A nanobody against a bacterial antibiotic biosynthesis monooxygenase

The target is a bacterial antibiotic biosynthesis monooxygenase, or possibly one domain of it. Its site comprises a helical stretch, the adjoining loops and neighboring strands.

Target sequence: MIIISACIDTEPGTVEAMTDAITTMMKASEAEEGCYSYVFSIEVGNPTNIRIFERWEDEAALKAHFKTPHMAAFQAAMAEHPPKGMDLKVFDVTGEIPMPDVS

Starting nanobody: EVQLQESGGGLVQAGGSLRLSCAASGSISGIYLTGWYRQAPGKQREVVAVITTEGIIYYVDSVKGRFTISRDNAKNTVYLQMNSLKPEDTAVYYCNVNYPYSWEDLEWGKGTLVTVSS

Here is the predicted structure of the unmutated complex.
Amino acid sequence: MIIISACIDTEPGTVEAMTDAITTMMKASEAEEGCYSYVFSIEVGNPTNIRIFERWEDEAALKAHFKTPHMAAFQAAMAEHPPKGMDLKVFDVTGEIPMPDVS
Amino acid sequence: EVQLQESGGGLVQAGGSLRLSCAASGSISGIYLTGWYRQAPGKQREVVAVITTEGIIYYVDSVKGRFTISRDNAKNTVYLQMNSLKPEDTAVYYCNVNYPYSWEDLEWGKGTLVTVSS
Repeated sequence: MIIISACIDTEPGTVEAMTDAITTMMKASEAEEGCYSYVFSIEVGNPTNIRIFERWEDEAALKAHFKTPHMAAFQAAMAEHPPKGMDLKVFDVTGEIPMPDVS
Repeated sequence: EVQLQESGGGLVQAGGSLRLSCAASGSISGIYLTGWYRQAPGKQREVVAVITTEGIIYYVDSVKGRFTISRDNAKNTVYLQMNSLKPEDTAVYYCNVNYPYSWEDLEWGKGTLVTVSS
């Protein structure tokens, strides 16, 4: 199972300008086979920082995601509104664990 | 790092055609996304067309049906065939490339000027 954790630091006004592209990307990505979660969020107290969480069945599902028309459209929108910075981490996870005993 | 060079711009009458080329210094066969963007004087750069390694294509609505993007991996070149040109198409045209699993700002070409006279 693949998890992606990313953040995008944007210029003021970019989130508003990209809302339609982001909404289209999320809806289309959630409909893909092997997509378990695909969400963009605004960081509380930092409205120019977009937090991205993705969960994919496997690497093959993620590779297919990069070959979709909605990914190409989103990448084109990103090039129109280049971020100030971004960080992306990809994790290969074996599964969910219960909450550890914190007593 | 792939270096990019645009060519094929020039002065053309409205209704005419031009073919832009974007030559890459290295192989583009593994490059996820290649595309053309344009910037008119005093405006922000906007997408024109993009094409993936698998041949998935996106066009902005204003050029759909008039422009055709293609890529020739053997020649490491991306093309933009521009037909039925309008004065509104006047801009500097830029190409870029994007690699899989990279979100960083990639290299832009230097641009090629297209001027469409009425």

All structures here are predictions, and every effect on binding is computed from them rather than measured. Numbering is sequential along each chain, and residues belong to the nanobody unless marked as the target's.

At the start, Y32 in CDR1 hydrogen-bonds to the backbone of target F66. CDR2 and the framework lie along the target from K67 to E80. In CDR3, Y101 meets target F66, and W103 meets target F74, M78 and M86. Each mutant is made from the running best and compared with it.

1. S102D/E104V gives a large predicted gain and becomes the running best. E104 has no stable partner, whereas valine rests against target P83, G85 and M86, a largely nonpolar patch that probably suits it better than a carboxylate. Y101 also reaches target M71, and W103 target I52. Position 102 makes no lasting contact either way, though it may contribute indirectly.

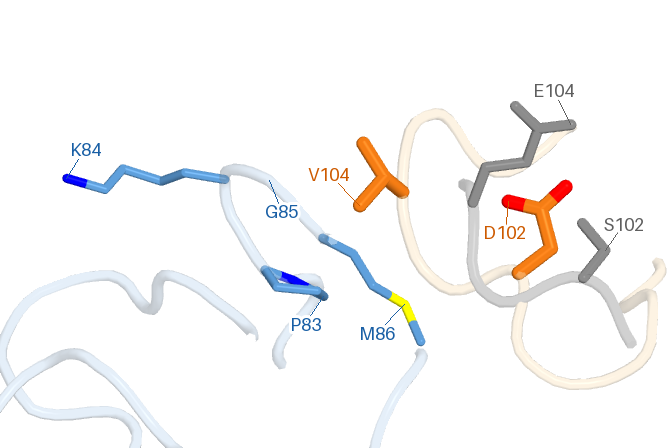
E104V/S102D with target P83, K84, G85 and M86, showing old side chains in gray, new ones in orange and target residues in blue. Throughout, dashed lines are the polar contacts of just the one model drawn; the description keeps to bonds found in a majority of the models.

2. With Y32D/N96Q/N98H/P100R, predicted affinity falls sharply, and no reliable binding pose emerges. In the running best, Y32 lies against target F66, M71 and Q75, and P100 also touches target F66, while both asparagines only graze the surface. Placing charges beside that phenylalanine is a plausible cost.

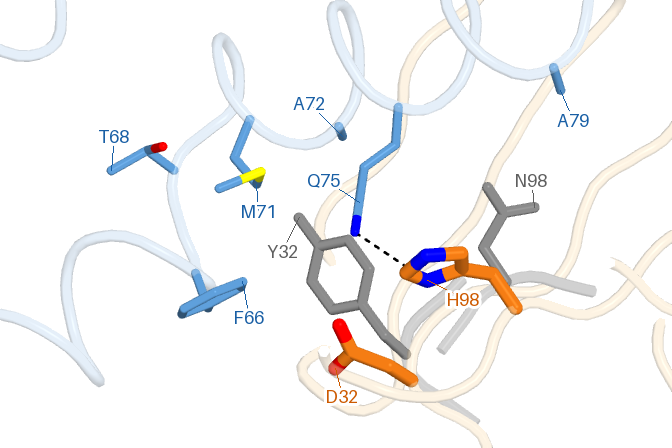
Y32D/N98H with target F66, M71, Q75 and A79.

3. Y101H/L106Y is computed to be strongly unfavorable. Y101 sits among target I4, F66, M71 and L88 and hydrogen-bonds to target E54, but histidine merely brushes target M86. W103 also loses target I52 and P83. Since position 106 keeps its contact with target A79, the shorter, more polar ring at 101 is the likelier cause.

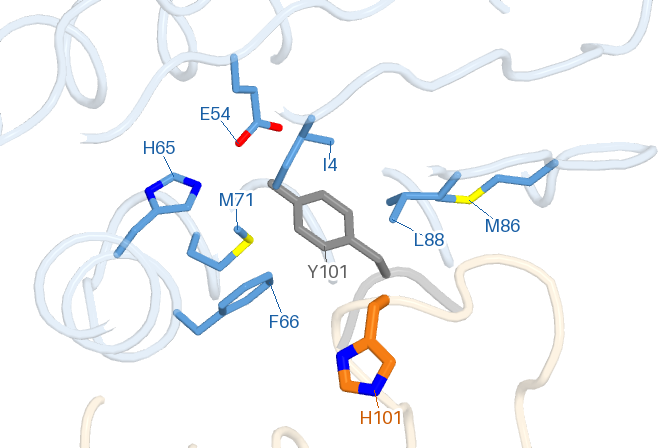
Y101H with target I4, E54, F66, M71, M86 and L88.

4. For Y32Q/V50P, predicted affinity is much lower, and the nanobody's placement is uncertain. Glutamine removes the ring beside target F66 and M71. Proline replaces a valine touching target A72 and A76 and, lacking a backbone NH, may also disturb the nanobody's strand.

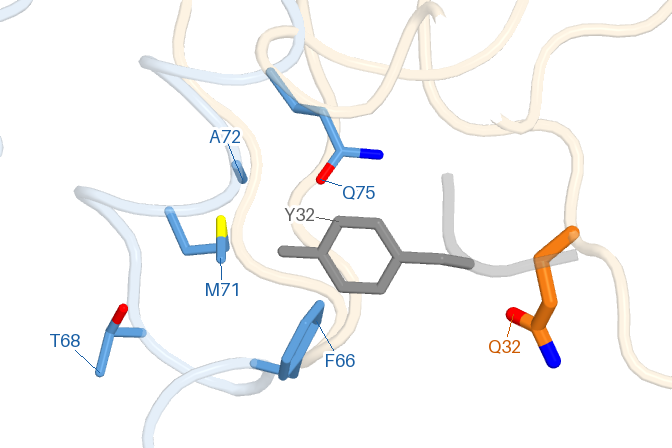
Y32Q, overlaid on the earlier pose, with target F66, M71 and Q75.

5. L33I/Y99F/Y101R/W103T brings a large predicted loss, with no dependable model of the complex. The first two mutations are conservative. The others put a charge in place of Y101 and remove the indole that spans target I8, I52, F74, M78 and M86, so lost hydrophobic packing is a reasonable inference.

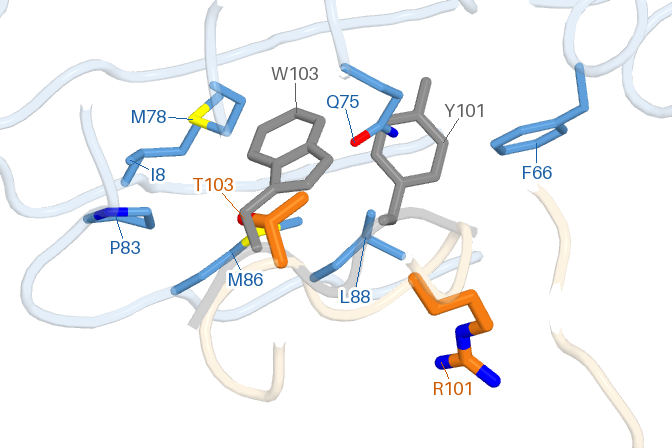
W103T/Y101R with target I8, F66, M78, M86 and L88.

6. With Y32K/Y58N/N98D/W103F, predicted affinity decreases greatly. Aromatic rings disappear from position 32, beside target F66, and position 58, beside target A73, while the one at 103 shrinks. The pose is too uncertain to show which change matters.

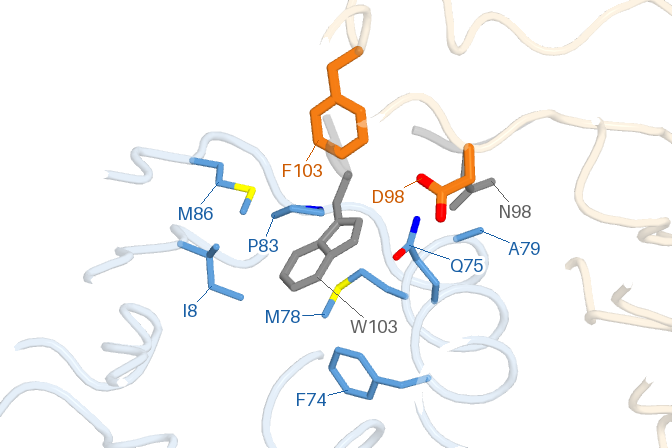
W103F/N98D, overlaid on the earlier pose, with target F74, Q75, M78 and M86.

7. I56V/V104W makes predicted affinity far lower and leaves the pose unresolved. The first mutation only trims a side chain touching target P69. The second adds considerable bulk where valine meets target P83, G85 and M86, perhaps more than that surface can accommodate.

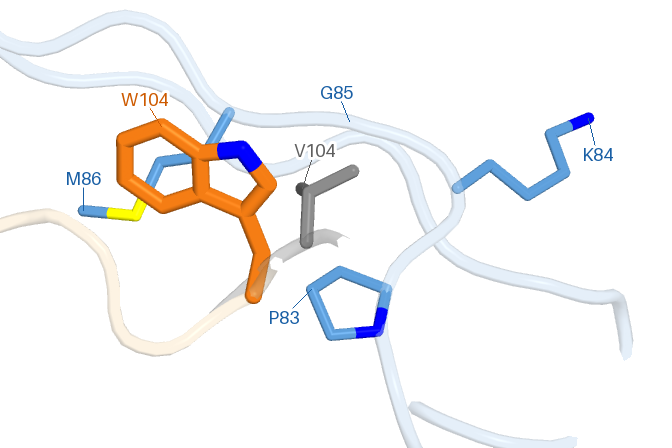
V104W with target P83, K84, G85 and M86.

8. Y99P/Y101S is computed to be highly unfavorable, and no convincing complex forms. Y99 only skims target Q75, but proline could distort CDR3. Serine retains a hydroxyl at 101, yet lacks the ring that fills the nonpolar pocket and carries that group toward target E54.

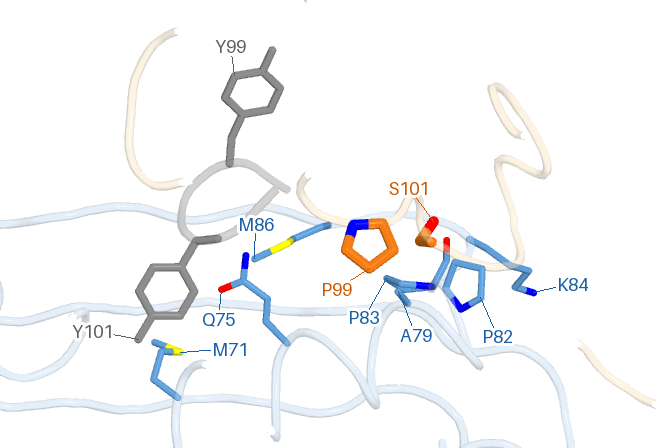
Y101S/Y99P, overlaid on the earlier pose, with target M71, Q75, A79 and M86.

9. With E54D/I56V/W103F/D105N, predicted affinity rises, and all four mutations carry forward. Phenylalanine retains target I8, Q75, M78, P83 and M86 but gives up target I52 and F74. D54 stays against target K67, now joined by V56, and position 105 remains unengaged. Y101 gains a hydrogen bond to target Y38. No mutation can take sole credit, but W103F and I56V, both present in earlier losses, are tolerated in this setting.

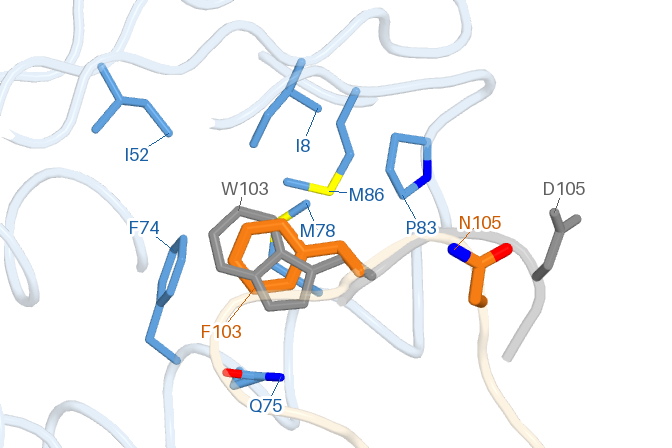
W103F/D105N with target I8, I52, F74, M78 and M86.

10. Y32W/Y101W/D102G/F103V produces a steep predicted loss and no trustworthy pose. Y101 by now hydrogen-bonds to target Y38, E54 and H65, and Y32 to the backbone of target F66 and A72. Tryptophan, larger and without a hydroxyl, probably cannot reproduce these arrangements, and valine may underfill the space at 103.

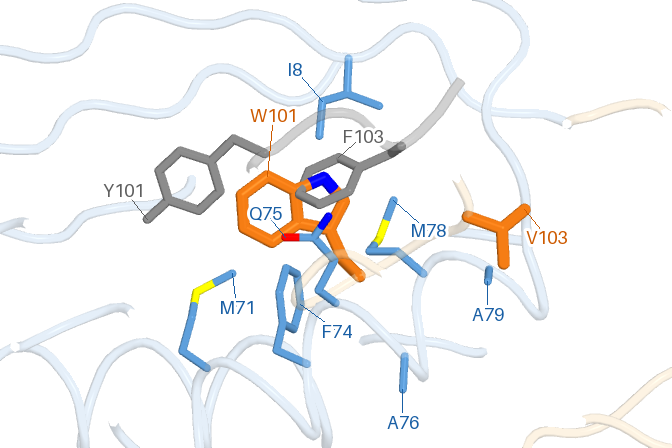
Y101W/F103V, overlaid on the earlier pose, with target I8, M71, F74 and M78.

11. For I28T/L106Q, predicted affinity increases, making this the running best. Position 28 has no persistent contact before or after, and glutamine touches target A79 as leucine does. Elsewhere, N98 gains a hydrogen bond to target Q75. The mutated residues' own contacts do not explain the gain, which may reflect an adjustment of the loops.

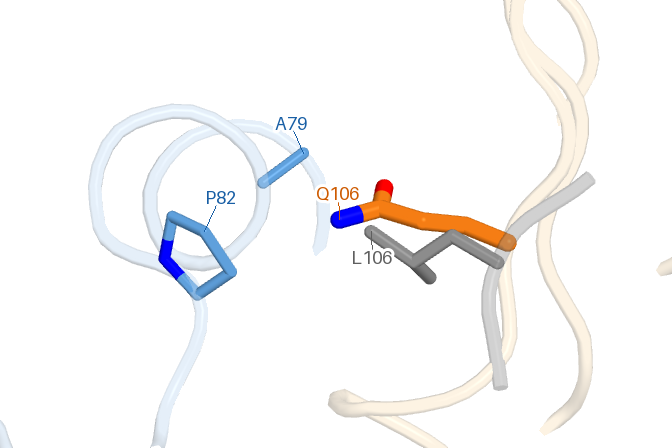
L106Q with target A79 and P82.

12. L33Q/Y101W/D102L/Q106A is computed to be very unfavorable, with the binding geometry left in doubt. Tryptophan again replaces the hydrogen-bonding tyrosine, and a polar amide replaces the leucine lying against target A72, Q75 and A76. Either could be costly, and the other mutations cannot be excluded.

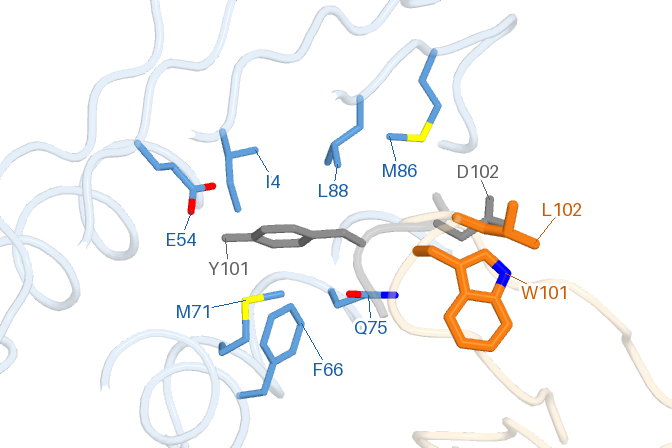
Y101W/D102L, overlaid on the earlier pose, with target I4, E54, F66 and M86.

13. With Y32I/N98L, predicted affinity falls steeply, and the nanobody cannot be placed reliably. Neither new side chain can form hydrogen bonds, whereas Y32 bonds to the target backbone and N98 to target Q75. Hydrophobicity alone appears insufficient along this part of the helix.

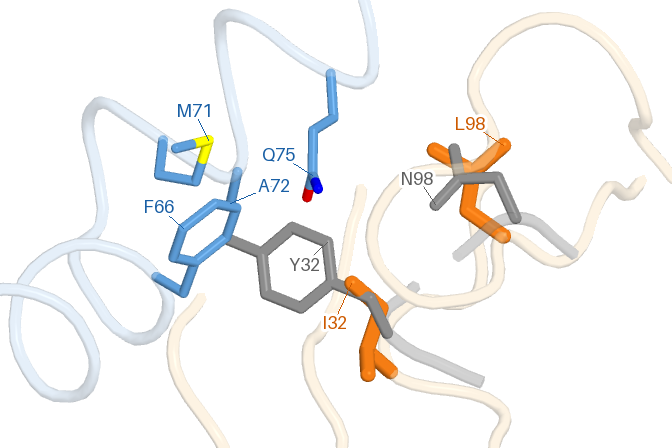
Y32I/N98L with target F66, M71, A72 and Q75.

14. Y32V/V56L/Y58D/Y101H yields a large predicted loss without a credible pose. Both Y32 and Y101 are shortened, and a carboxylate replaces the ring against target A73. Packing and hydrogen bonding presumably suffer together.

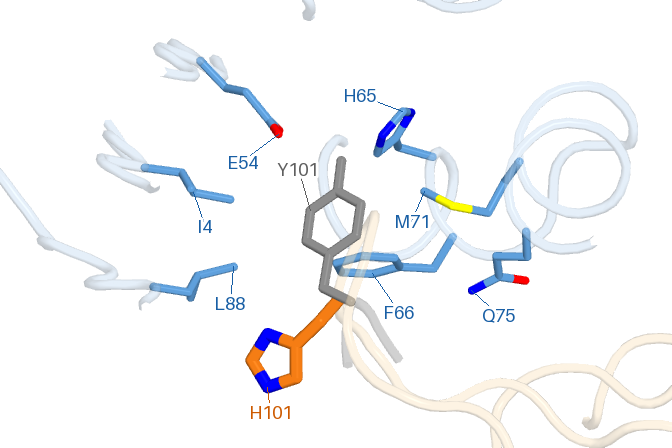
Y101H with target I4, E54, H65, F66 and M71.

15. For D54G/F103W, predicted affinity is lower. Tryptophan regains target I52 and hydrogen-bonds to target Q75, but the Y101 backbone loses its bond to that same glutamine. Glycine gives up the contact with target K67. The loss may come from removing an acid beside that lysine or from rearranging CDR3, so it does not establish that phenylalanine is superior.

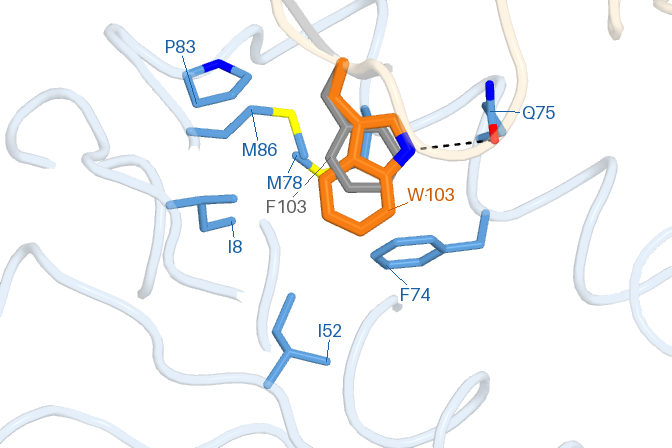
F103W with target I8, I52, Q75, M78 and M86.

16. With Y32D/Y99T, predicted affinity decreases sharply. Both new side chains only graze target Q75. The packing and hydrogen bonds of Y32 disappear, as does the backbone bond from position 99 to target Q75, and Y37 loses its bond to the backbone of target A76. Aspartate seems too short and polar to stand in for tyrosine, although Y99T may share the cost.

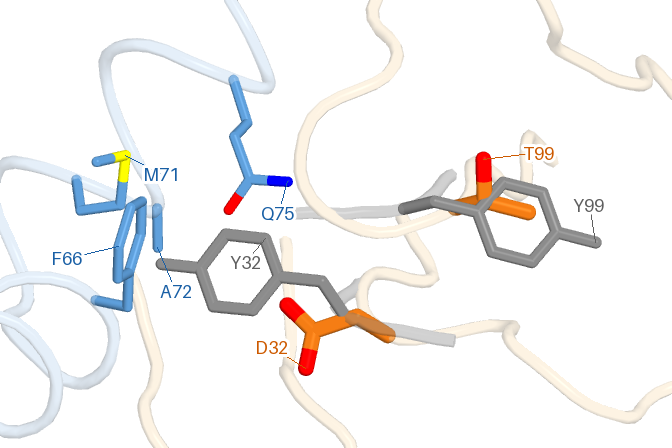
Y32D/Y99T with target F66, M71, A72 and Q75.

17. Y58H/P100L/D102P/Q106S results in much lower predicted affinity. Positions 58 and 100 still touch target A73 and F66, respectively, but 102 and 106 disengage. Hydrogen bonds from Y32 to target A72 and from the Y99 backbone to target Q75 also vanish. Moving a proline within CDR3 may reshape the loop and displace its neighbors.

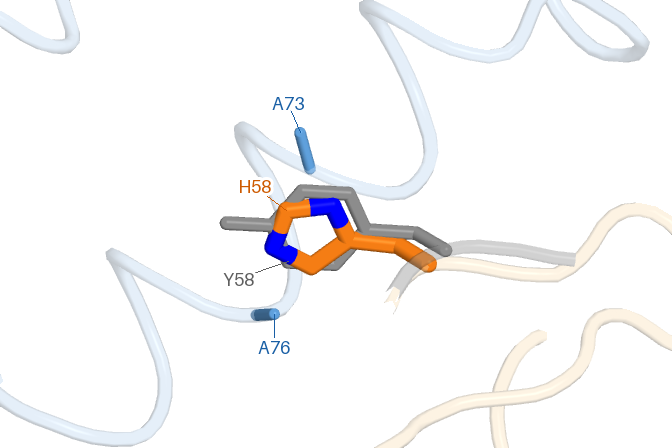
Y58H with target A73 and A76.

18. D54G/D102L/V104F/Q106L is computed to be strongly unfavorable. L102 now lies against target M86, but F104 touches target P83 in place of valine's partners, target G85 and M86. Positions 54 and 106 lose target K67 and A79. Leucine at 106 is tolerated in earlier designs, so bulk at 104 and the missing acid at 54 are more plausible causes.

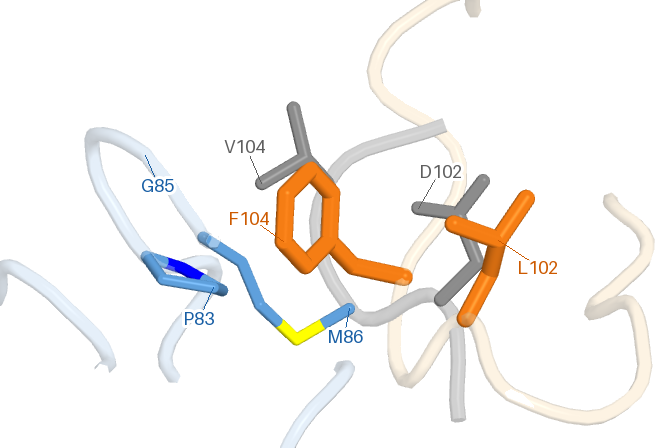
V104F/D102L with target P83, G85 and M86.

19. N98D/Y101I gives a large predicted loss. Aspartate preserves the hydrogen bond and packing with target Q75. Isoleucine keeps only target F66 and L88 and none of tyrosine's hydrogen bonds, while Y32 loses target M71 and P100 loses target F66. The contacts point to Y101I, though the added charge is not tested alone.

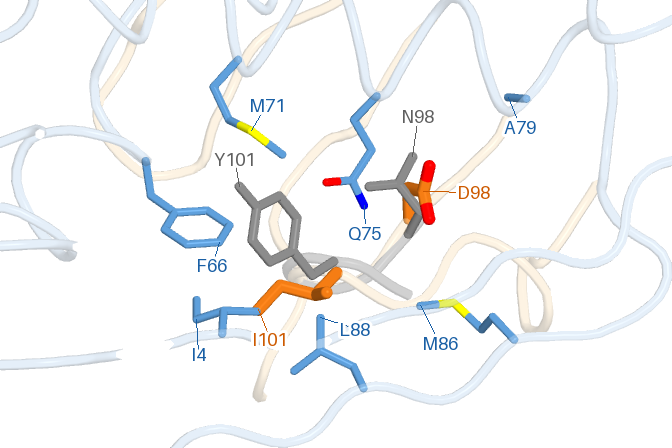
Y101I/N98D with target I4, F66, M71, Q75 and L88.

The best design overall is mutant 11, whose predicted affinity is far higher than that of the start and whose interface is modelled with confidence. It carries I28T/E54D/I56V/S102D/W103F/E104V/D105N/L106Q.

Final nanobody: EVQLQESGGGLVQAGGSLRLSCAASGSTSGIYLTGWYRQAPGKQREVVAVITTDGVIYYVDSVKGRFTISRDNAKNTVYLQMNSLKPEDTAVYYCNVNYPYDFVNQEWGKGTLVTVSS

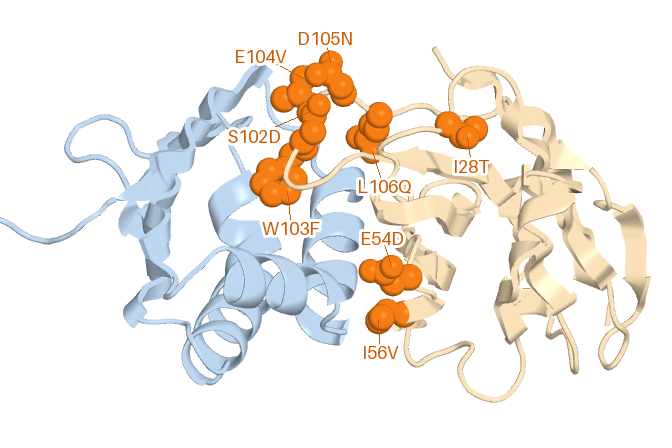
The whole final complex, with the target in pale blue, the nanobody in pale orange and side chains that differ from the start as orange spheres.

Against this target, the predictions favor tyrosines that combine packing with hydrogen bonding. Y101 sits among target I4, F66, M71 and L88 while bonding to target Y38, E54 and H65. Y32 covers the helical stretch and bonds to the backbone of target F66 and A72. Every mutant that replaces either shows a large predicted loss, although always alongside other mutations.

The predictions also favor an aromatic ring at 103, phenylalanine in the best design, against target I8, F74, M78 and M86, and a compact nonpolar residue such as valine at 104. Supporting contacts come from a hydrogen-bonding N98 at target Q75, an acid at 54 beside target K67, and L33, Y37, V47, V50 and Y58 along the helix. They disfavor combinations that put bulky rings at 104, small side chains at 103 or glycine at 54, or that introduce prolines into the binding loops.